# Fitting a minibinder to a rice response regulatory domain

A protein surface that mixes hydrophobic and charged side chains poses a double problem: a binder must cover the greasy atoms while leaving the polar groups with water or suitable partners. The site considered here, on the response regulatory domain of probable histidine kinase 2 from Oryza sativa subsp. indica, is such a surface.

Target sequence: HVLLVEDTLVLQTIQRKMLNQLGAIVELAGDGAKAVDMFRDAIERASVSEEHSVPLPYDVIFMDCQMPRMDGYEATRRIREEESRYGIRTPIIALTAHSMEDDLQKAIDVGMDLHMTKPIERRRIVEAVHGVC

Starting 78-residue minibinder: SNVILEVELGNARVTVDDRDVLRIIERVGGRTIRYRFEIPDPEIAELFKRIVREGREKRDERLFMLALQSFIVYLKEE

Here is the predicted structure of the unmutated complex.
Amino acid sequence: HVLLVEDTLVLQTIQRKMLNQLGAIVELAGDGAKAVDMFRDAIERASVSEEHSVPLPYDVIFMDCQMPRMDGYEATRRIREEESRYGIRTPIIALTAHSMEDDLQKAIDVGMDLHMTKPIERRRIVEAVHGVC
Amino acid sequence: SNVILEVELGNARVTVDDRDVLRIIERVGGRTIRYRFEIPDPEIAELFKRIVREGREKRDERLFMLALQSFIVYLKEE
């Protein structure tokens, strides 16, 4: 169960197809604000049905870093805020067009677990998921 | 077969014909790389046509090349 956050429809569709081929059930968010809303709704649903600990609402999140209005860094910060109330931490893999030192530090600071450069490949997706799960 | 969509943008020229055969010509340094793909999945074929149309309309070279490269990677891994 995967949350894929990508604002570019073409990239979003290709990425979803790749994830589907790897056996993932994919939910899509077209911007950072939607991703935060979807995550909040999912964690609230998971918390109602649990006696002990809240299960992860998604097994992993793929988060595009550069998006208009709310970028992936801000979306991640807000997701981590939601998670702190429930004591969970969802793996978040950053998707970037460029791999720069500043971008890596920003990802670490907001709580992303790994990053990948676009265009993404099925092999790299498998490697990244293994690295964070 | 007749070309129904065409764009030249960035370092690539892309055509789609009336049988949904994709031809991509990339110039990388002094080299020319040619791809030819047949796409049986109609959703993917329509996605590629969208890439071409948006490239013609928006002329966003970086987005076009990223989308094109993502598509090439996807199709080669098929």

Binder helix 1 lies against a helical stretch of the target that includes V10, I14, R16 and K17. Binder helix 2 meets the same stretch and the target loop from K118 to E121. All structures and outcomes here come from computing and comparing predicted complexes, not from measurement. Each trial modifies the incumbent, the best design so far.

## Trial 1: L66Q and E77N

On binder helix 2, L66 rests against target L11, K118 and P119, while E77 forms a salt bridge with target R122, close to E121. Following L66Q and E77N, the binder is predicted to bind less tightly, and the start stays. The variant has no reliable pose, so neither change can be singled out.

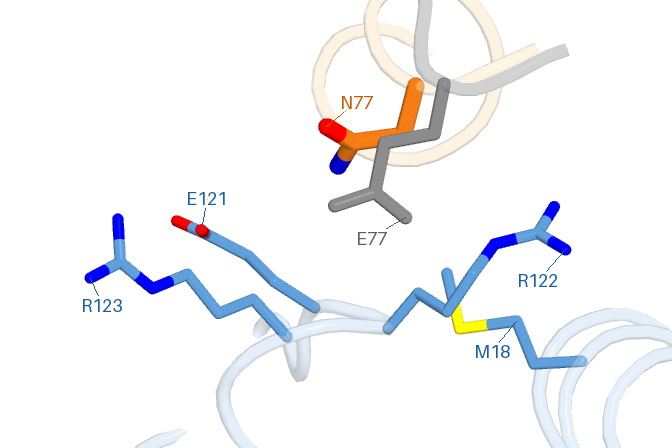
E77N near target M18, E121, R122 and R123, with the old side chain gray, the new one orange and target residues blue. In every panel, a dashed line is a polar contact in that particular model; the discussion ignores those that don't recur across predictions.

## Trial 2: E43K and E77R

Both changes reverse a charge: E43 on binder helix 1 pairs with target R16 and K17, and binder E77 with target R122. This variant, set against the incumbent, is a far weaker predicted binder and is dropped. Its placement is uncertain, but repulsion from those basic residues is a plausible cause.

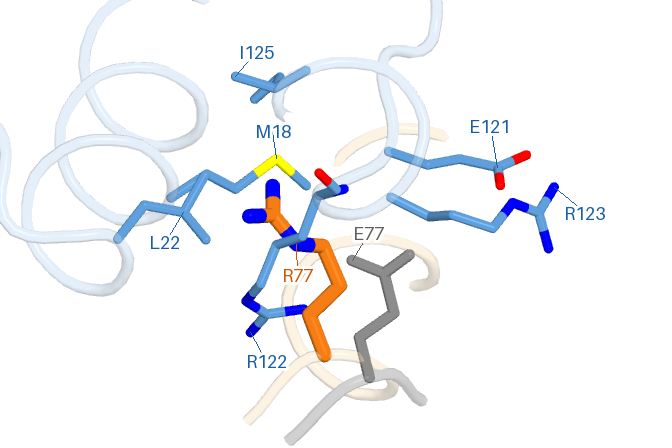
E77R, laid onto the earlier design's pose, near target E121, R122 and R123.

## Trial 3: A67H

The small A67 on binder helix 2 only grazes target V10, L11 and I14. Predicted affinity rises sharply with A67H, which becomes the incumbent. The histidine fits against target T8, V10 and L11 and hydrogen-bonds to T8. It probably fills underused space, outweighing losses elsewhere that include binder E77's salt bridge.

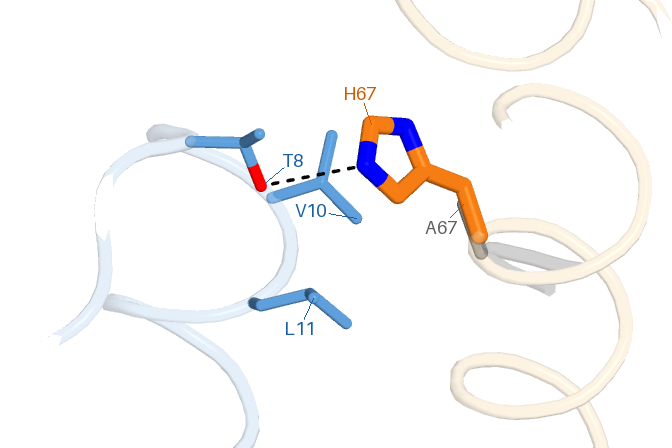
A67H with target T8, V10 and L11.

## Trial 4: I51M

I51 on binder helix 1 touches target V10. Following I51M, the binder is expected to bind about as tightly as the incumbent, which stays. Methionine only brushes V10, but binder F71 now reaches that residue, so small gains and losses may cancel.

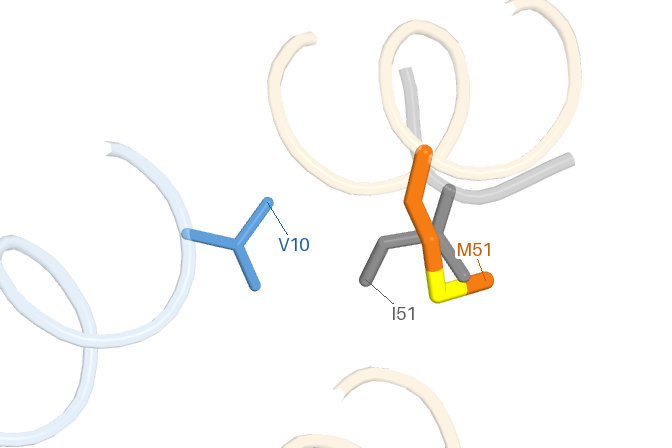
I51M beside target V10.

## Trial 5: L47A and Q69R

L47 on binder helix 1 covers target V10, T13 and I14, whereas Q69 on helix 2 skims target P119. Set against the incumbent, the double variant is modelled as a much weaker binder and is discarded. Alanine reaches only T13, and arginine still just skims P119. Lost hydrophobic packing seems likely, though this trial cannot separate the changes.

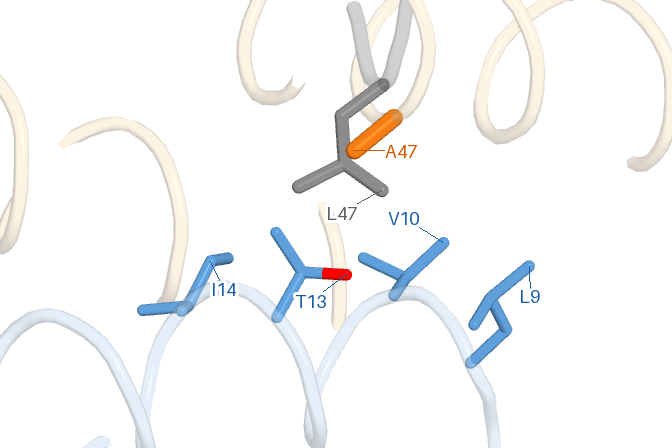
L47A in the double variant, with target L9, V10, T13 and I14.

## Trial 6: L47A

Here the binder leucine covering target V10, T13 and I14 is shortened on its own. Computed affinity drops steeply, so leucine stays. Alanine again touches only T13, and binder H67 loses its hold on target T8. L47A is thus enough for a large loss, probably because a methyl group cannot span the hydrophobic patch.

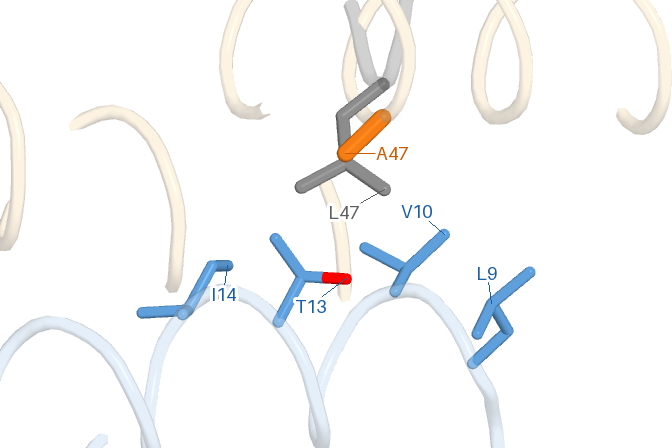
L47A alone, with target L9, V10, T13 and I14.

## Trial 7: R50W

R50 on binder helix 1 lies along target L9 and V10. Following R50W, the binder is predicted to bind far less tightly, and arginine is retained. Tryptophan touches only V10, while binder L47 loses target I14 and binder H67 loses target T8. The rigid ring may unsettle packing that a flexible arginine accommodates.

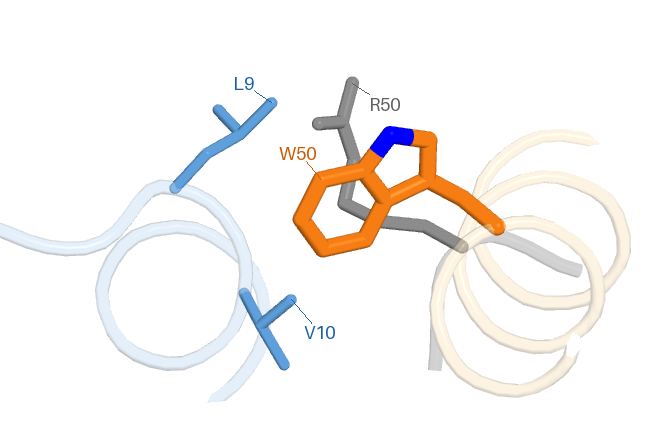
R50W beside target L9 and V10.

## Trial 8: H67Q

Binder H67 contacts target T8, V10 and L11, with a hydrogen bond to T8. The H67Q variant is a far weaker predicted binder than the incumbent and is set aside. Glutamine keeps only the V10 contact. Since it too can form hydrogen bonds, histidine's advantage probably lies in the shape of its ring and the placement of its nitrogens.

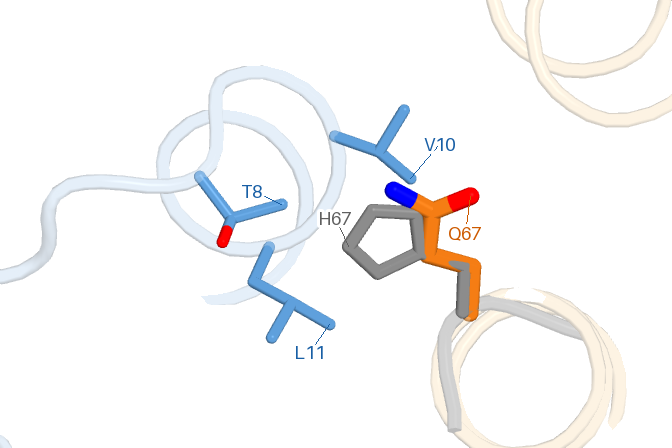
H67Q with target T8, V10 and L11.

## Trial 9: E43R

Binder E43 touches target T13 and forms salt bridges with R16 and K17. Modelled affinity goes down with E43R, leaving the incumbent in place. Arginine puts a positive charge near target K17, which also loses its salt bridge to binder D41. Attraction has apparently given way to repulsion.

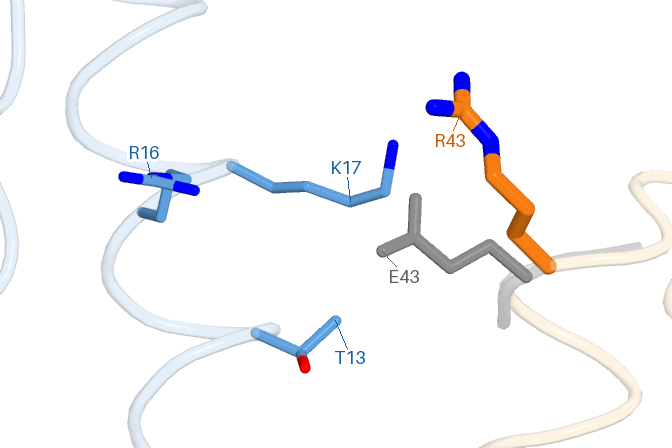
E43R facing target T13, R16 and K17.

## Trial 10: F71E

F71 on binder helix 2 leans on target I14. Following F71E, binding is expected to be far weaker, and the change is rejected. No dependable pose emerges, but burying a carboxylate against a hydrophobic side chain would likely cost hydration without supplying a partner.

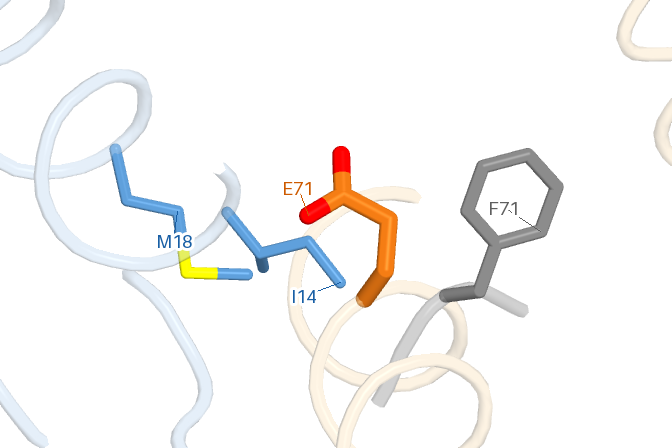
F71E, laid onto the earlier design's pose, near target I14 and M18.

## Trial 11: L66I

In the incumbent, binder L66 rests on target K118. The L66I variant is by comparison a weaker predicted binder, so leucine remains. Isoleucine touches target L11 instead, and binder Y74 loses its hydrogen bond to target Q21. Branching nearer the backbone may keep the side chain from reaching K118.

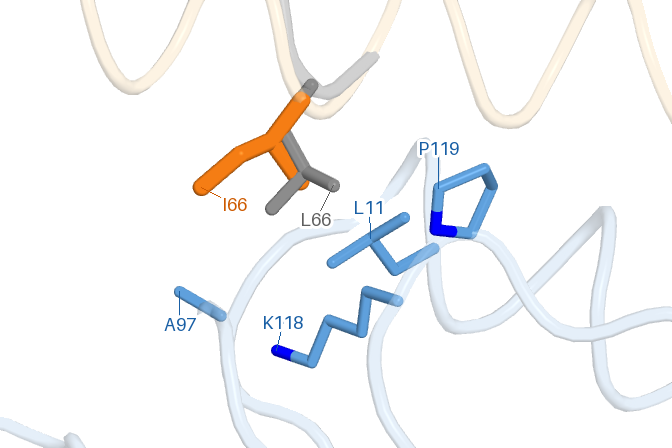
L66I among target L11, A97, K118 and P119.

## Trial 12: L47F

An aromatic ring replaces the binder leucine over target V10, T13 and I14. Predicted affinity falls a long way, and L47F is not kept. Without a trustworthy pose, contacts cannot explain the result. Taken with L47A, it suggests that this position depends on size and shape as well as hydrophobicity.

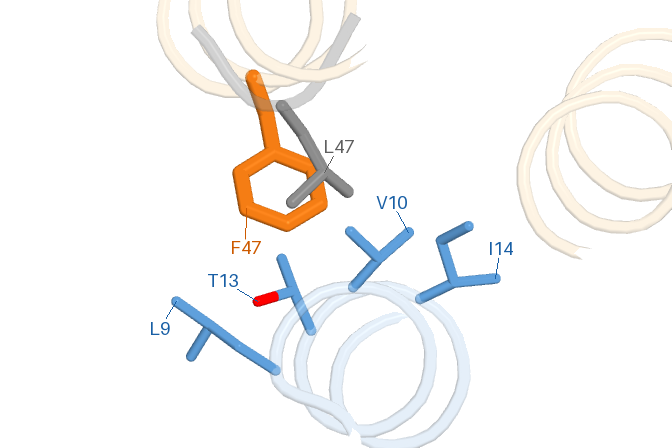
L47F with target L9, V10, T13 and I14.

## Trial 13: E43A

This change removes the binder carboxylate paired with target R16 and K17. Following E43A, the binder is predicted to bind less tightly, so glutamate stays. Alanine makes no lasting target contact, and binder D41 again loses its salt bridge. Because a neutral residue also fares worse, the acid itself appears to contribute.

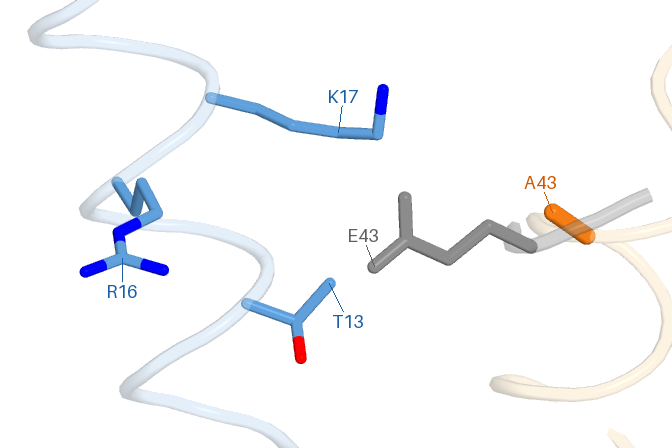
E43A facing target T13, R16 and K17.

## Trial 14: E78Q

E78, the binder's terminal residue just beyond helix 2, makes only glancing contact with target Q21 in the incumbent. The E78Q variant is a stronger predicted binder and becomes the new incumbent. Glutamine hydrogen-bonds to Q21. Its amide can both donate and accept hydrogen bonds, which may make it a better partner for another amide.

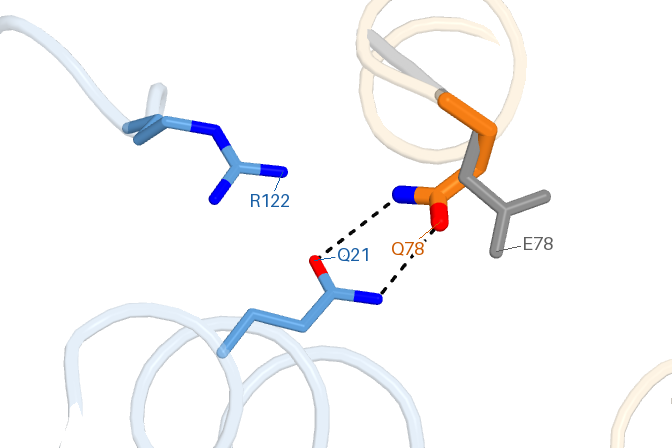
E78Q near target Q21 and R122.

## Trial 15: F48A and F71M

F48 on binder helix 1 has no persistent target contact, while binder F71 meets target I14. Computed affinity goes up, and both changes are carried forward. Methionine keeps the I14 contact, and alanine stays out of the interface. The contacts do not explain the gain, and neither change can take the credit alone.

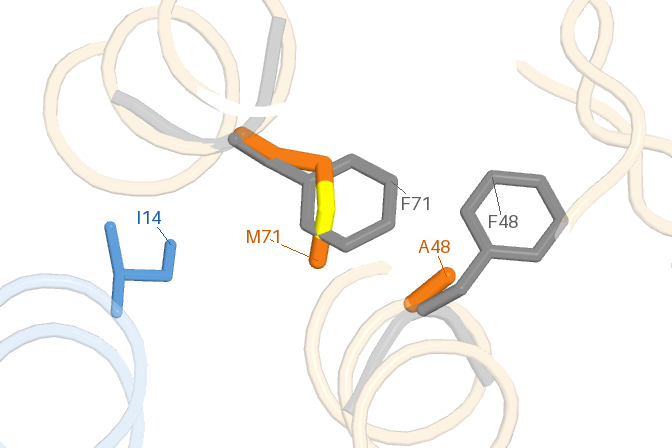
F71M and F48A, with target I14.

## Trial 16: L66M

Binder L66 still lies against target K118. Following L66M, the binder is expected to bind about as tightly as the incumbent, which keeps its place. Methionine holds K118 and adds target L11 and A97. Unlike isoleucine, it preserves the K118 contact, which may matter more than the added ones.

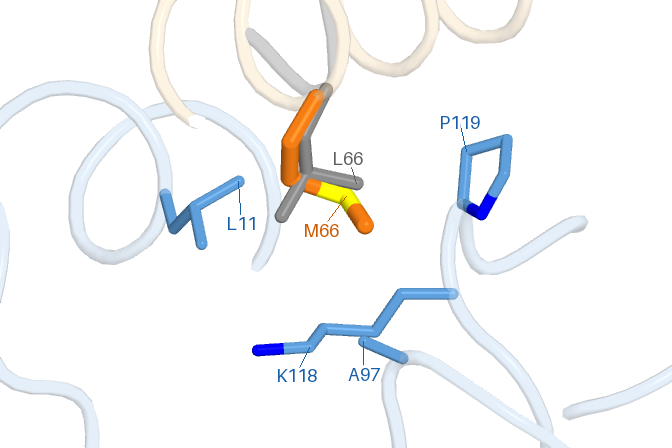
L66M among target L11, A97, K118 and P119.

## Trial 17: Q69K

Binder Q69 scarcely reaches target P119. The Q69K variant, set against the incumbent, is modelled as a roughly equivalent binder and is not adopted. Lysine makes the same marginal contact, suggesting a peripheral position where a charge can stay hydrated.

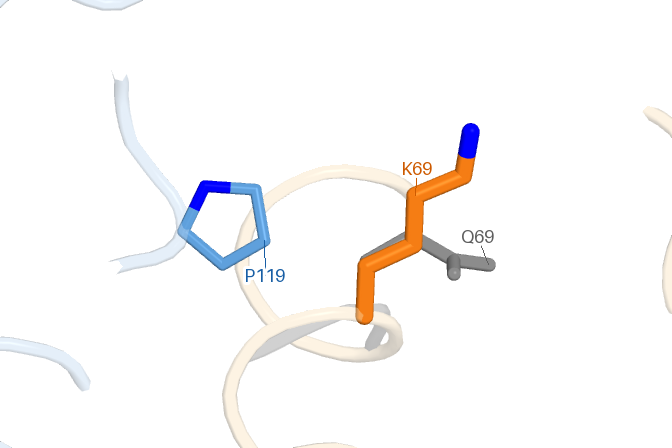
Q69K beside target P119.

## Trial 18: S70W

The small S70 on binder helix 2 lightly brushes target L11, I14 and P119. Predicted affinity drops sharply with S70W, and serine stays. Tryptophan contacts all three, plus target Q15, K118 and I120, but binder L47, L66 and H67 each lose an interaction, including the hydrogen bond to target T8. The bulky ring probably wedges the surfaces out of alignment.

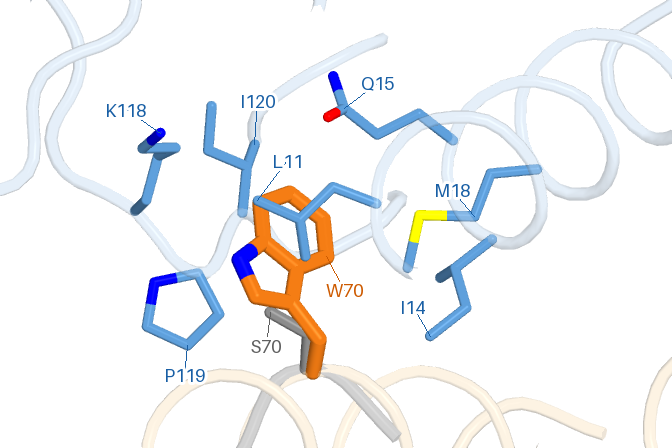
S70W among target L11, I14, Q15, K118, P119 and I120.

## The resulting design

The best design overall carries F48A, H67 in place of alanine, F71M and E78Q. Its interface is confidently modelled, and it is predicted to bind far more tightly than the start.

Final sequence: SNVILEVELGNARVTVDDRDVLRIIERVGGRTIRYRFEIPDPEIAELAKRIVREGREKRDERLFMLHLQSMIVYLKEQ

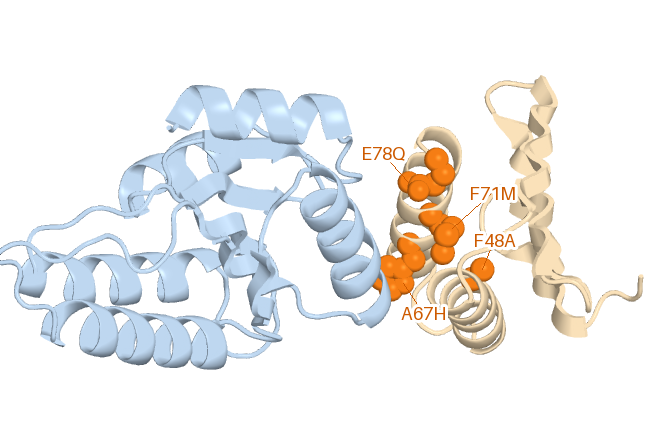
The whole final complex, with the target pale blue, the binder pale orange and side chains that differ from the start as orange spheres.

## What this target wants from a binder

The predictions favor closely fitted cover for target V10, L11 and I14. On the binder, that means leucine at 47, histidine at 67, which also hydrogen-bonds to target T8, and a hydrophobic residue at 71, where methionine does best when accompanied by alanine at 48. Leucine or methionine suits position 66. Binder Y74 spans target I14, K17, M18 and Q21, although no trial tests it.

Around this center, the predictions favor glutamate at binder position 43, facing target R16 and K17, and glutamine at binder position 78, facing target Q21. Binder positions 51 and 69 tolerate methionine and lysine, respectively.

They disfavor removing or reversing the binder's charge at 43, placing an acid at 71, shrinking or enlarging the leucine at 47, and introducing tryptophan at 50 or 70. At this site, added contacts appear to help only when the surrounding fit largely survives.